Substitutions in a nanobody designed against a GNAT acetyltransferase

A valine on an exposed strand offers its backbone to any chain that lies alongside it. This residue sits at the heart of the site studied here, on a GNAT family acetyltransferase from an unclassified Geomicrobium. The binder is a nanobody of 119 residues. All structures and binding outcomes below are computed, and none has been measured.

Target sequence: MVLLSLADPDQGKIQTYGASGYVYVLERGGAIVGVYVLMAQADNQVEVMNVAVDERFQGQGLGTQLVKHAIAEARRMKFAQIMIKTGSTGVAQLYVYQKCGFRMAHIVHDHFINEYEQPIFENGIQLRDQVVLVQSL

Starting nanobody: QVQLVESGGGLVQAGGSLRLSCTASGRTGGINAMAWFRQAPGKEREFLATVRLINGKTYYMDSVKGRFTISRDKGKNTVYLQMDSLKPEDTAVYYCTAFDSILEGRMYWGQGTQVTVSS

Numbering is sequential along each chain and follows no antibody scheme. The valine is the target's Val53, and the binder's CDR3 pairs with it through Gly105 and Met107. CDR3 also reaches the target's Phe112, Tyr116 and Ile120, while CDR2 meets Met39 and Met49 and the framework covers Tyr17 and Ile32. Each variant is made from the running best and compared with it. Substituted residues always belong to the binder, and the partners they touch belong to the target.

1. The first variant combines R52N in CDR2 with L103Y and Y108R in CDR3. Arg52 lies against Met49 and Tyr108 against Glu55, while Leu103 touches Ile120 and Glu122 and hydrogen bonds to Gln93 through its backbone. The predicted effect is negative. No reliable binding arrangement emerges, so the loss cannot be traced to any one substitution.

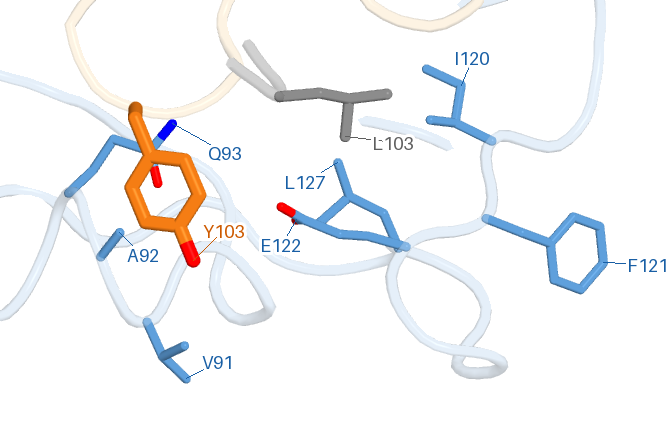
L103Y, overlaid on the earlier design's pose near the target's Gln93, Ile120 and Glu122, with the old side chain gray, the new one orange and target residues blue. In every panel, a dashed line is a polar contact in that particular model; some don't hold up in repeat predictions, and the text doesn't count them.

2. Y59F removes the hydroxyl from a CDR2 ring resting on Met39, and G105R adds a side chain where glycine pairs with Val53. Predicted affinity is essentially unchanged. Phe59 touches both Met39 and Tyr17, suggesting that the hydroxyl is dispensable. Arg105 keeps the backbone pairing, hydrogen bonds to Thr86 and meets Gln93, although the binder's Ile102 loses Phe112. The starting design remains the running best.

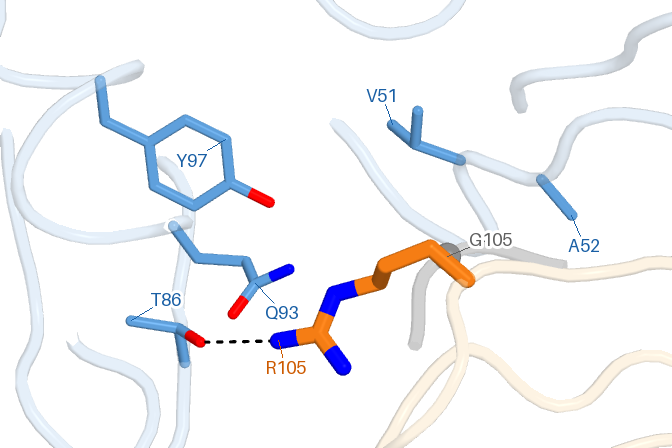
G105R among the target's Val51, Thr86, Gln93 and Tyr97.

3. A33S, I54Y and F99L alter one position in each CDR. Ala33 only grazes Asn50, Ile54 leans on Glu115 and Tyr116, and Phe99 covers Val35. The predicted effect is neutral, and the variant is set aside. Ser33 and Tyr54 keep the same partners, while Leu99 holds Val35 and adds Asn50. Leucine seems able to cover this nonpolar spot about as well as a ring does.

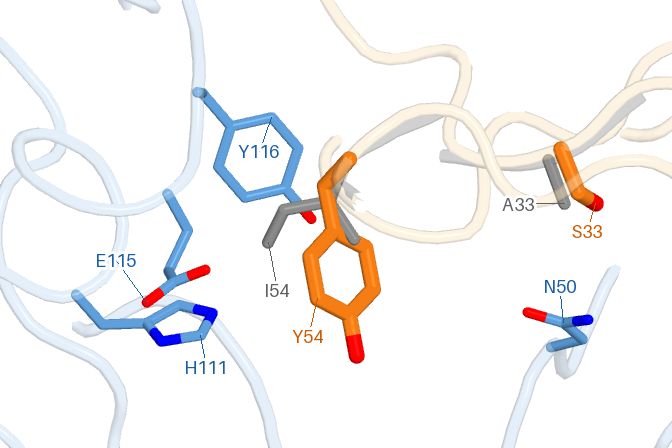
I54Y and A33S with the target's Asn50, Glu115 and Tyr116.

4. I54Q puts an amide in place of the isoleucine touching Glu115 and Tyr116. With it come R106Y and Y108F in CDR3, where the old residues contact Gln58 and Glu55, respectively. The combination is expected neither to help nor to hurt. Gln54 retains only Tyr116, Phe108 stays on Glu55, and Tyr106 reaches Glu55 and hydrogen bonds to Gln58. Lost contacts, including the bond from the binder's Asn32 to Asn50, may offset those gains.

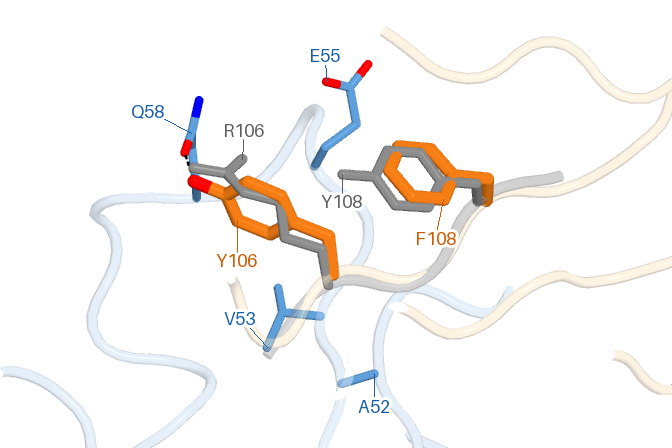
R106Y and Y108F beside the target's Glu55 and Gln58.

5. Y59K, I102S and R106L replace Tyr59 on Met39, Ile102 on Phe112 and Tyr116, and Arg106 on Gln58. Predicted affinity decreases, and the complex cannot be modelled with confidence. Putting lysine and serine against largely nonpolar partners is a plausible cause, though there are no new contacts to confirm it.

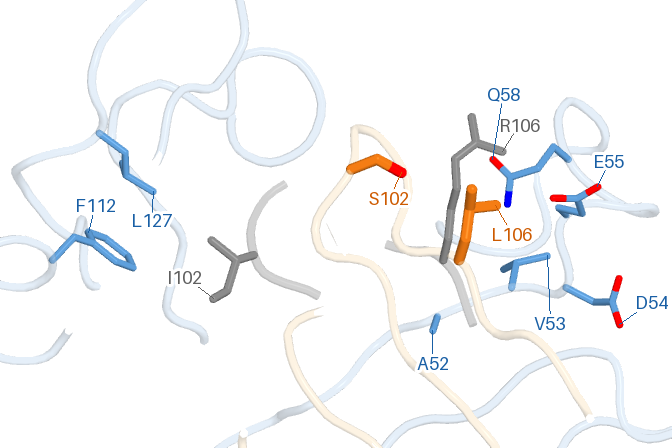
R106L and I102S with the target's Glu55, Gln58, Phe112 and Leu127.

6. Y59I exchanges the ring on Met39 for a branched aliphatic group, and S101Y enlarges a CDR3 serine that sits against Asn50. Predicted affinity holds level, so the starting design stays. Ile59 keeps Met39 and adds Gly21. Tyr101 leaves Asn50 and merely brushes Val51, Lys85, Gln93 and Tyr116, so its bulk apparently finds no close fit.

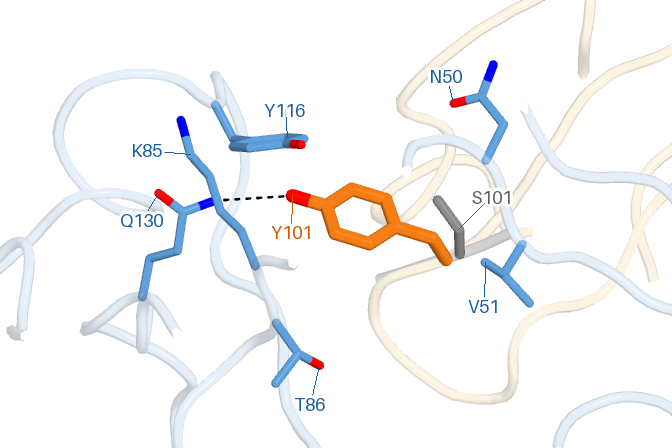
S101Y near the target's Asn50, Val51, Lys85 and Tyr116.

7. G105N and R106T change adjacent CDR3 residues, the glycine paired with Val53 and the arginine lying on Gln58. The predicted effect is positive, and this variant becomes the running best. Asn105 preserves the pairing and adds hydrogen bonds to Gln93, to the backbone of Val51 and, through its own backbone, to Gln58. Thr106 rests on Glu55 and also bonds to Gln58. Short polar side chains probably suit the polar groups close to this strand, although the two substitutions share the credit.

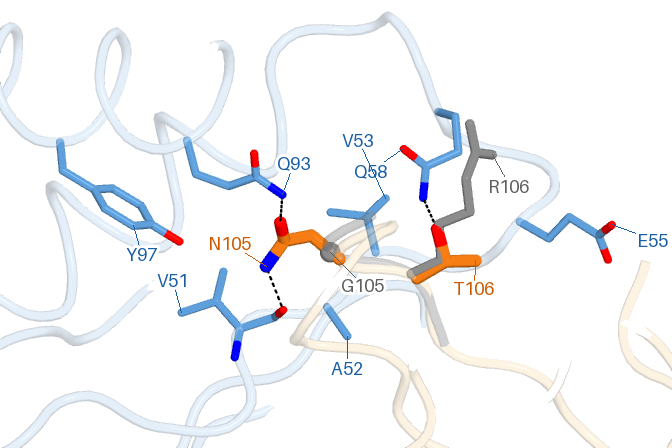
G105N and R106T with the target's Val51, Val53, Glu55, Gln58 and Gln93.

8. A33P, R52I and I102P act on the alanine at the fringe of Asn50, the arginine on Met49 and the isoleucine on Phe112 and Tyr116. The set is expected to hurt badly. Pro33 settles on Asn50 and Pro102 keeps both aromatic partners, but Ile52 finds no lasting contact, and the binder's Asn32 loses its bond to Asn50. The uncovered Met49 may matter, as may two prolines that restrict their loops and lack a backbone NH.

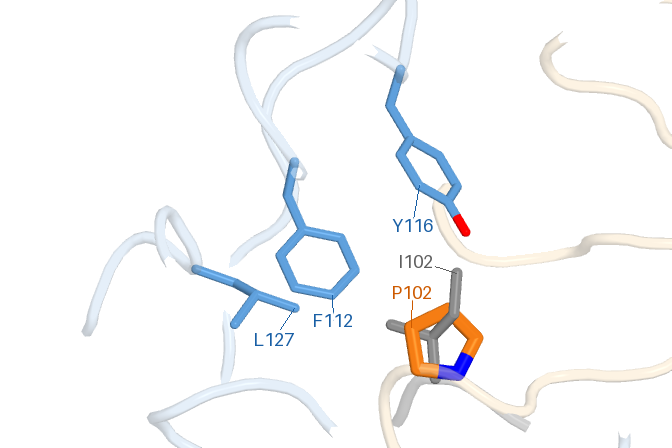
I102P beside the target's Phe112, Tyr116 and Leu127.

9. G29S changes a CDR1 glycine in faint contact with Ile120. It is joined by L103I, at the leucine that meets Gln93, Ile120 and Glu122, and by Y108L, at the tyrosine on Glu55. Predicted affinity decreases. All three new residues keep the old partners, and the only loss is the bond from the binder's Thr106 to Gln58. The contacts explain little here.

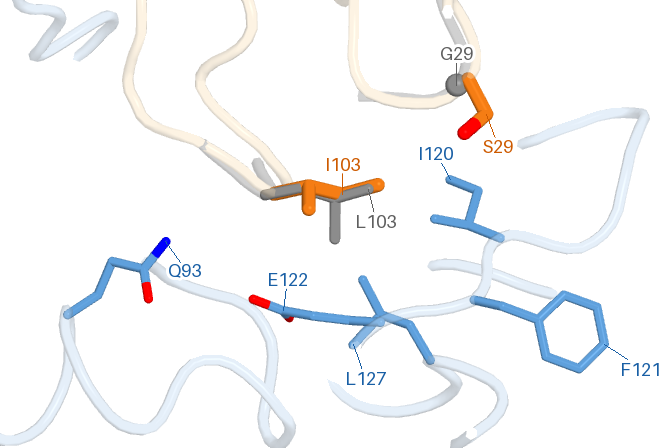
L103I and G29S near the target's Gln93, Ile120 and Glu122.

10. S101D, I102Y and E104W all fall within CDR3. Ser101 touches Asn50, Ile102 spans Phe112 and Tyr116, and Glu104 scarcely reaches Gln58. Together they are expected to hurt. Asp101 bonds to the backbone of Asn50, and the backbone of Tyr102 bonds to Thr86, but Tyr102 gives up Tyr116 and Trp104 makes only glancing contact. The new bonds may not repay the lost packing and the cost of drawing water away from a carboxylate.

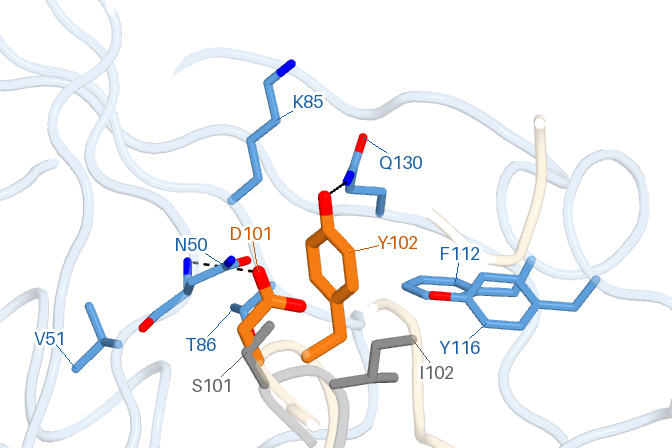
I102Y and S101D with the target's Asn50, Thr86, Phe112 and Tyr116.

11. F99S shrinks the residue covering Val35, while S101M lengthens the one against Asn50. For this pair the predicted effect is negative. Met101 still touches Asn50, but Ser99 loses Val35 and only skims Ala52. Since leucine held Val35 in a neutral variant, the missing nonpolar cover is a likely cause.

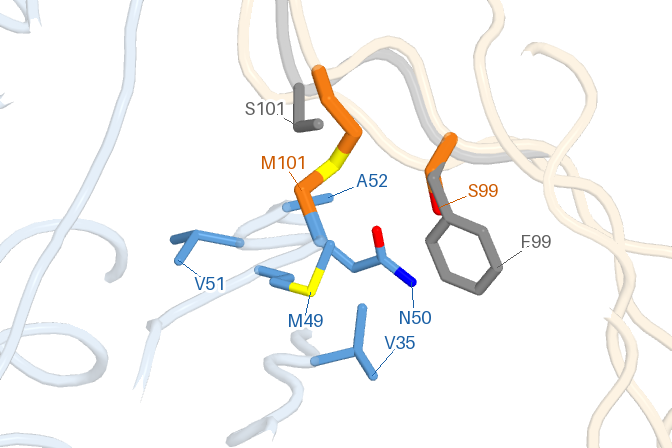
S101M and F99S near the target's Val35, Asn50 and Ala52.

12. Y59L replaces a ring that now touches both Tyr17 and Met39. M107R replaces the CDR3 methionine that lies across Ile32, Gly34, Val35, Val53 and Asp54 and pairs its backbone with Val53 and Glu55. Predicted affinity decreases sharply, and no dependable pose is found. Isoleucine was tolerated at position 59, so suspicion falls mainly on Arg107, which would bring a charge onto a mostly nonpolar surface.

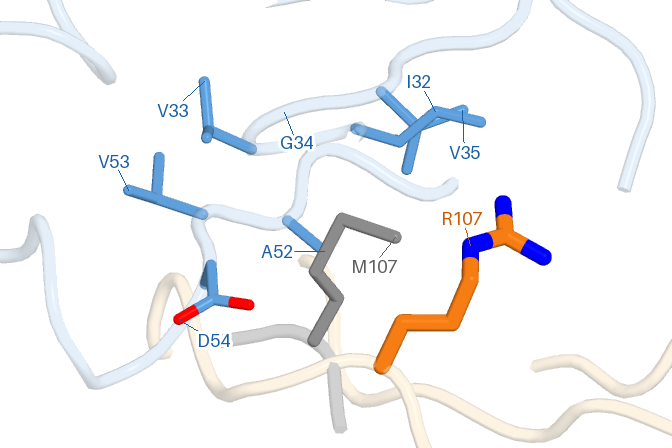
M107R with the target's Ile32, Gly34, Val35, Val53 and Asp54.

13. N32W, R52Y and Y59H place new rings in CDR1 and CDR2. Asn32 hydrogen bonds to Asn50, Arg52 lies on Met49, and Tyr59 rests on Tyr17 and Met39. The predicted effect is strongly negative. Trp32 meets Tyr116, Tyr52 keeps Met49 and bonds to Asn50, and His59 retains both partners. In CDR3, however, the binder's Ser101 loses Asn50, and its Asn105 loses the bonds to Val51 and Gln93. The bulky tryptophan may be displacing that loop.

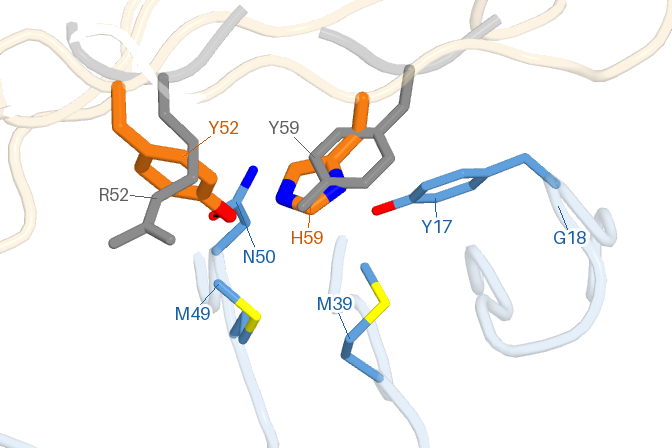
Y59H and R52Y with the target's Tyr17, Met39, Met49 and Asn50.

14. R52Y, at the arginine on Met49, is now combined with S101T and I102V, whose old residues touch Asn50 and the Phe112 and Tyr116 pair, respectively. Predicted affinity increases, and all three are carried forward. Thr101 and Val102 keep those partners. Tyr52 covers Met49 and Asn50 and hydrogen bonds to the latter, while the binder's Asn32 gives up its own bond there. A ring tipped with a hydroxyl plausibly suits this mixed surface, though its share is not isolated. The decline in variant 13 therefore probably involves the accompanying substitutions.

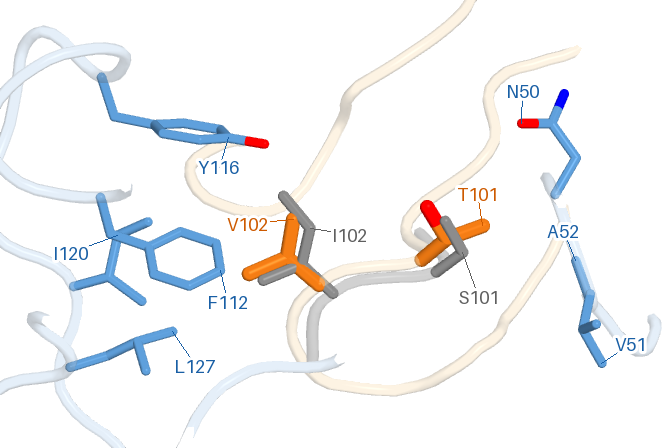
I102V and S101T near the target's Asn50, Phe112 and Tyr116.

15. L103I moves the branch point of the leucine contacting Gln93, Ile120 and Glu122. N105D charges the asparagine that bonds to Val51, Val53 and Gln93. These substitutions are expected to hurt. Ile103 keeps its partners, but Asp105 retains only the backbone pairing with Val53, probably because a carboxylate cannot donate hydrogen bonds as an amide does. L103I may contribute too, having also appeared in variant 9.

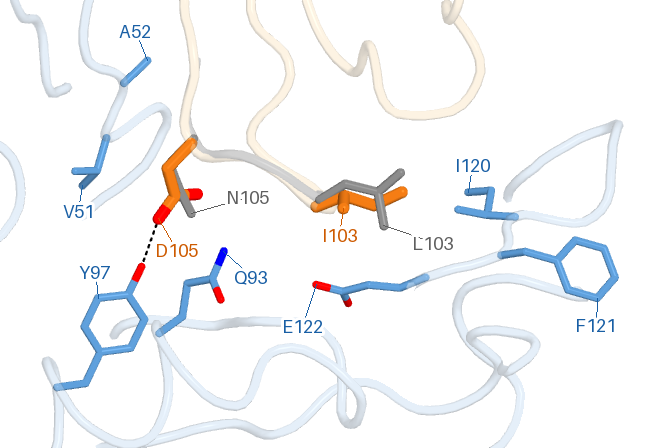
N105D and L103I with the target's Val51, Gln93, Tyr97 and Ile120.

16. G29S returns at the glycine that skirts Tyr116 and Ile120. I54A trims the residue on Glu115 and Tyr116, and V102I restores isoleucine where valine touches Phe112 and Tyr116. The combination is expected to help and becomes the running best. Ser29 remains peripheral, Ala54 keeps only Tyr116, and Ile102 now reaches Ile120 as well as both rings. The backbone of the binder's Asn105 also bonds to Gln58. Fuller packing at position 102 is a reasonable explanation, but the three effects cannot be separated.

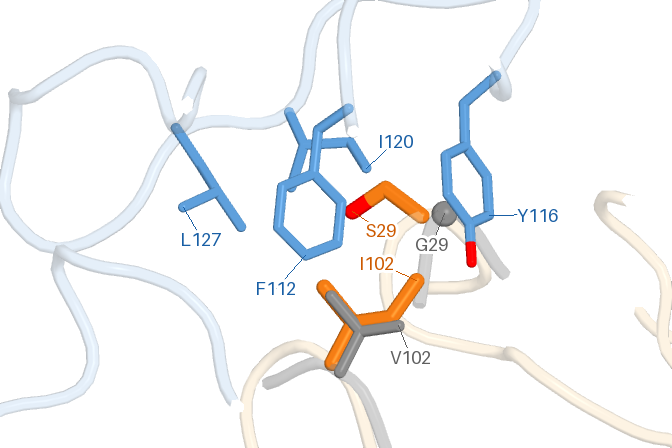
V102I and G29S by the target's Phe112, Tyr116 and Ile120.

17. I31L alters a CDR1 residue just touching Tyr116, N55S a CDR2 residue with no regular partner, and F99L the ring on Val35 and Ala52. Predicted affinity stays about the same, and none is kept. Leu31 and Ser55 make no persistent contact, while Leu99 holds Val35 and trades Ala52 for Asn50. Salt bridges form from the binder's Glu44 and Lys74 to the target's Lys13 and Glu117, perhaps offset by contacts that CDR3 loses with Val53 and Gln58.

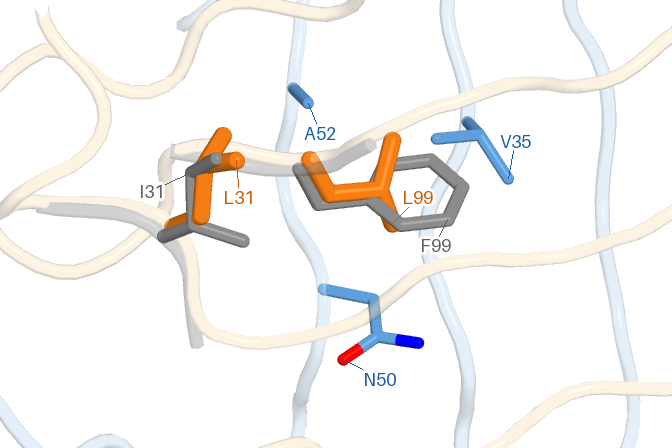
F99L and I31L with the target's Val35, Asn50 and Ala52.

The best design overall is variant 16, which differs from the start by G29S, R52Y, I54A, S101T, G105N and R106T. Its predicted binding is far better than that of the starting design, and its interface is modelled with confidence.

Final nanobody: QVQLVESGGGLVQAGGSLRLSCTASGRTSGINAMAWFRQAPGKEREFLATVYLANGKTYYMDSVKGRFTISRDKGKNTVYLQMDSLKPEDTAVYYCTAFDTILENTMYWGQGTQVTVSS

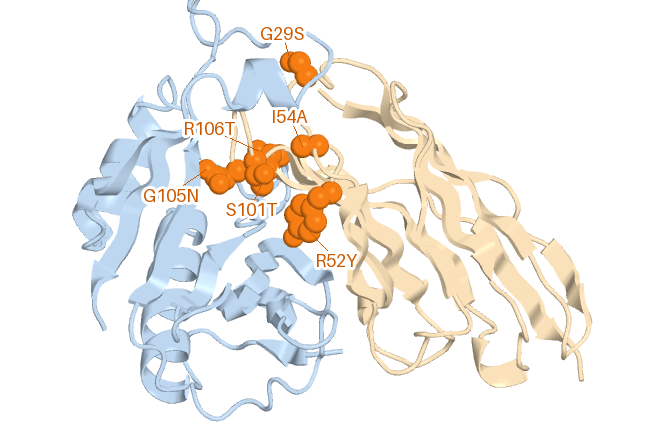
The whole final complex, with the target pale blue, the binder pale orange and the side chains that differ from the start as orange spheres.

For this target, the predictions favor a CDR3 that pairs its backbone with the target's Val53 and Glu55 and lays Met107 over the nonpolar surface around Gly34 and Val35. Beside that pairing they favor short, neutral polar residues: Asn105 for the target's Val51, Gln93 and Tyr97, and Thr106 for its Gln58. The binder's Phe99, or a leucine there, covers Val35, while Ile102 and Leu103 engage the target's Phe112, Tyr116 and Ile120. A small residue such as threonine suits position 101. In CDR2 the preferred residues are Tyr52, over the target's Met49 and Asn50, and a hydrophobic residue such as Tyr59, over its Tyr17 and Met39. Position 54 accepts a wide range of sizes.

The predictions disfavor variants with arginine at binder position 107, aspartate at 105, isoleucine at 103, serine at 99, serine, proline or tyrosine at 102, or tryptophan at 32. Each was tested only alongside other substitutions, so each warning is an inference. In general, the favored designs keep the nonpolar patches covered and the hydrogen bonds along the target's strand intact.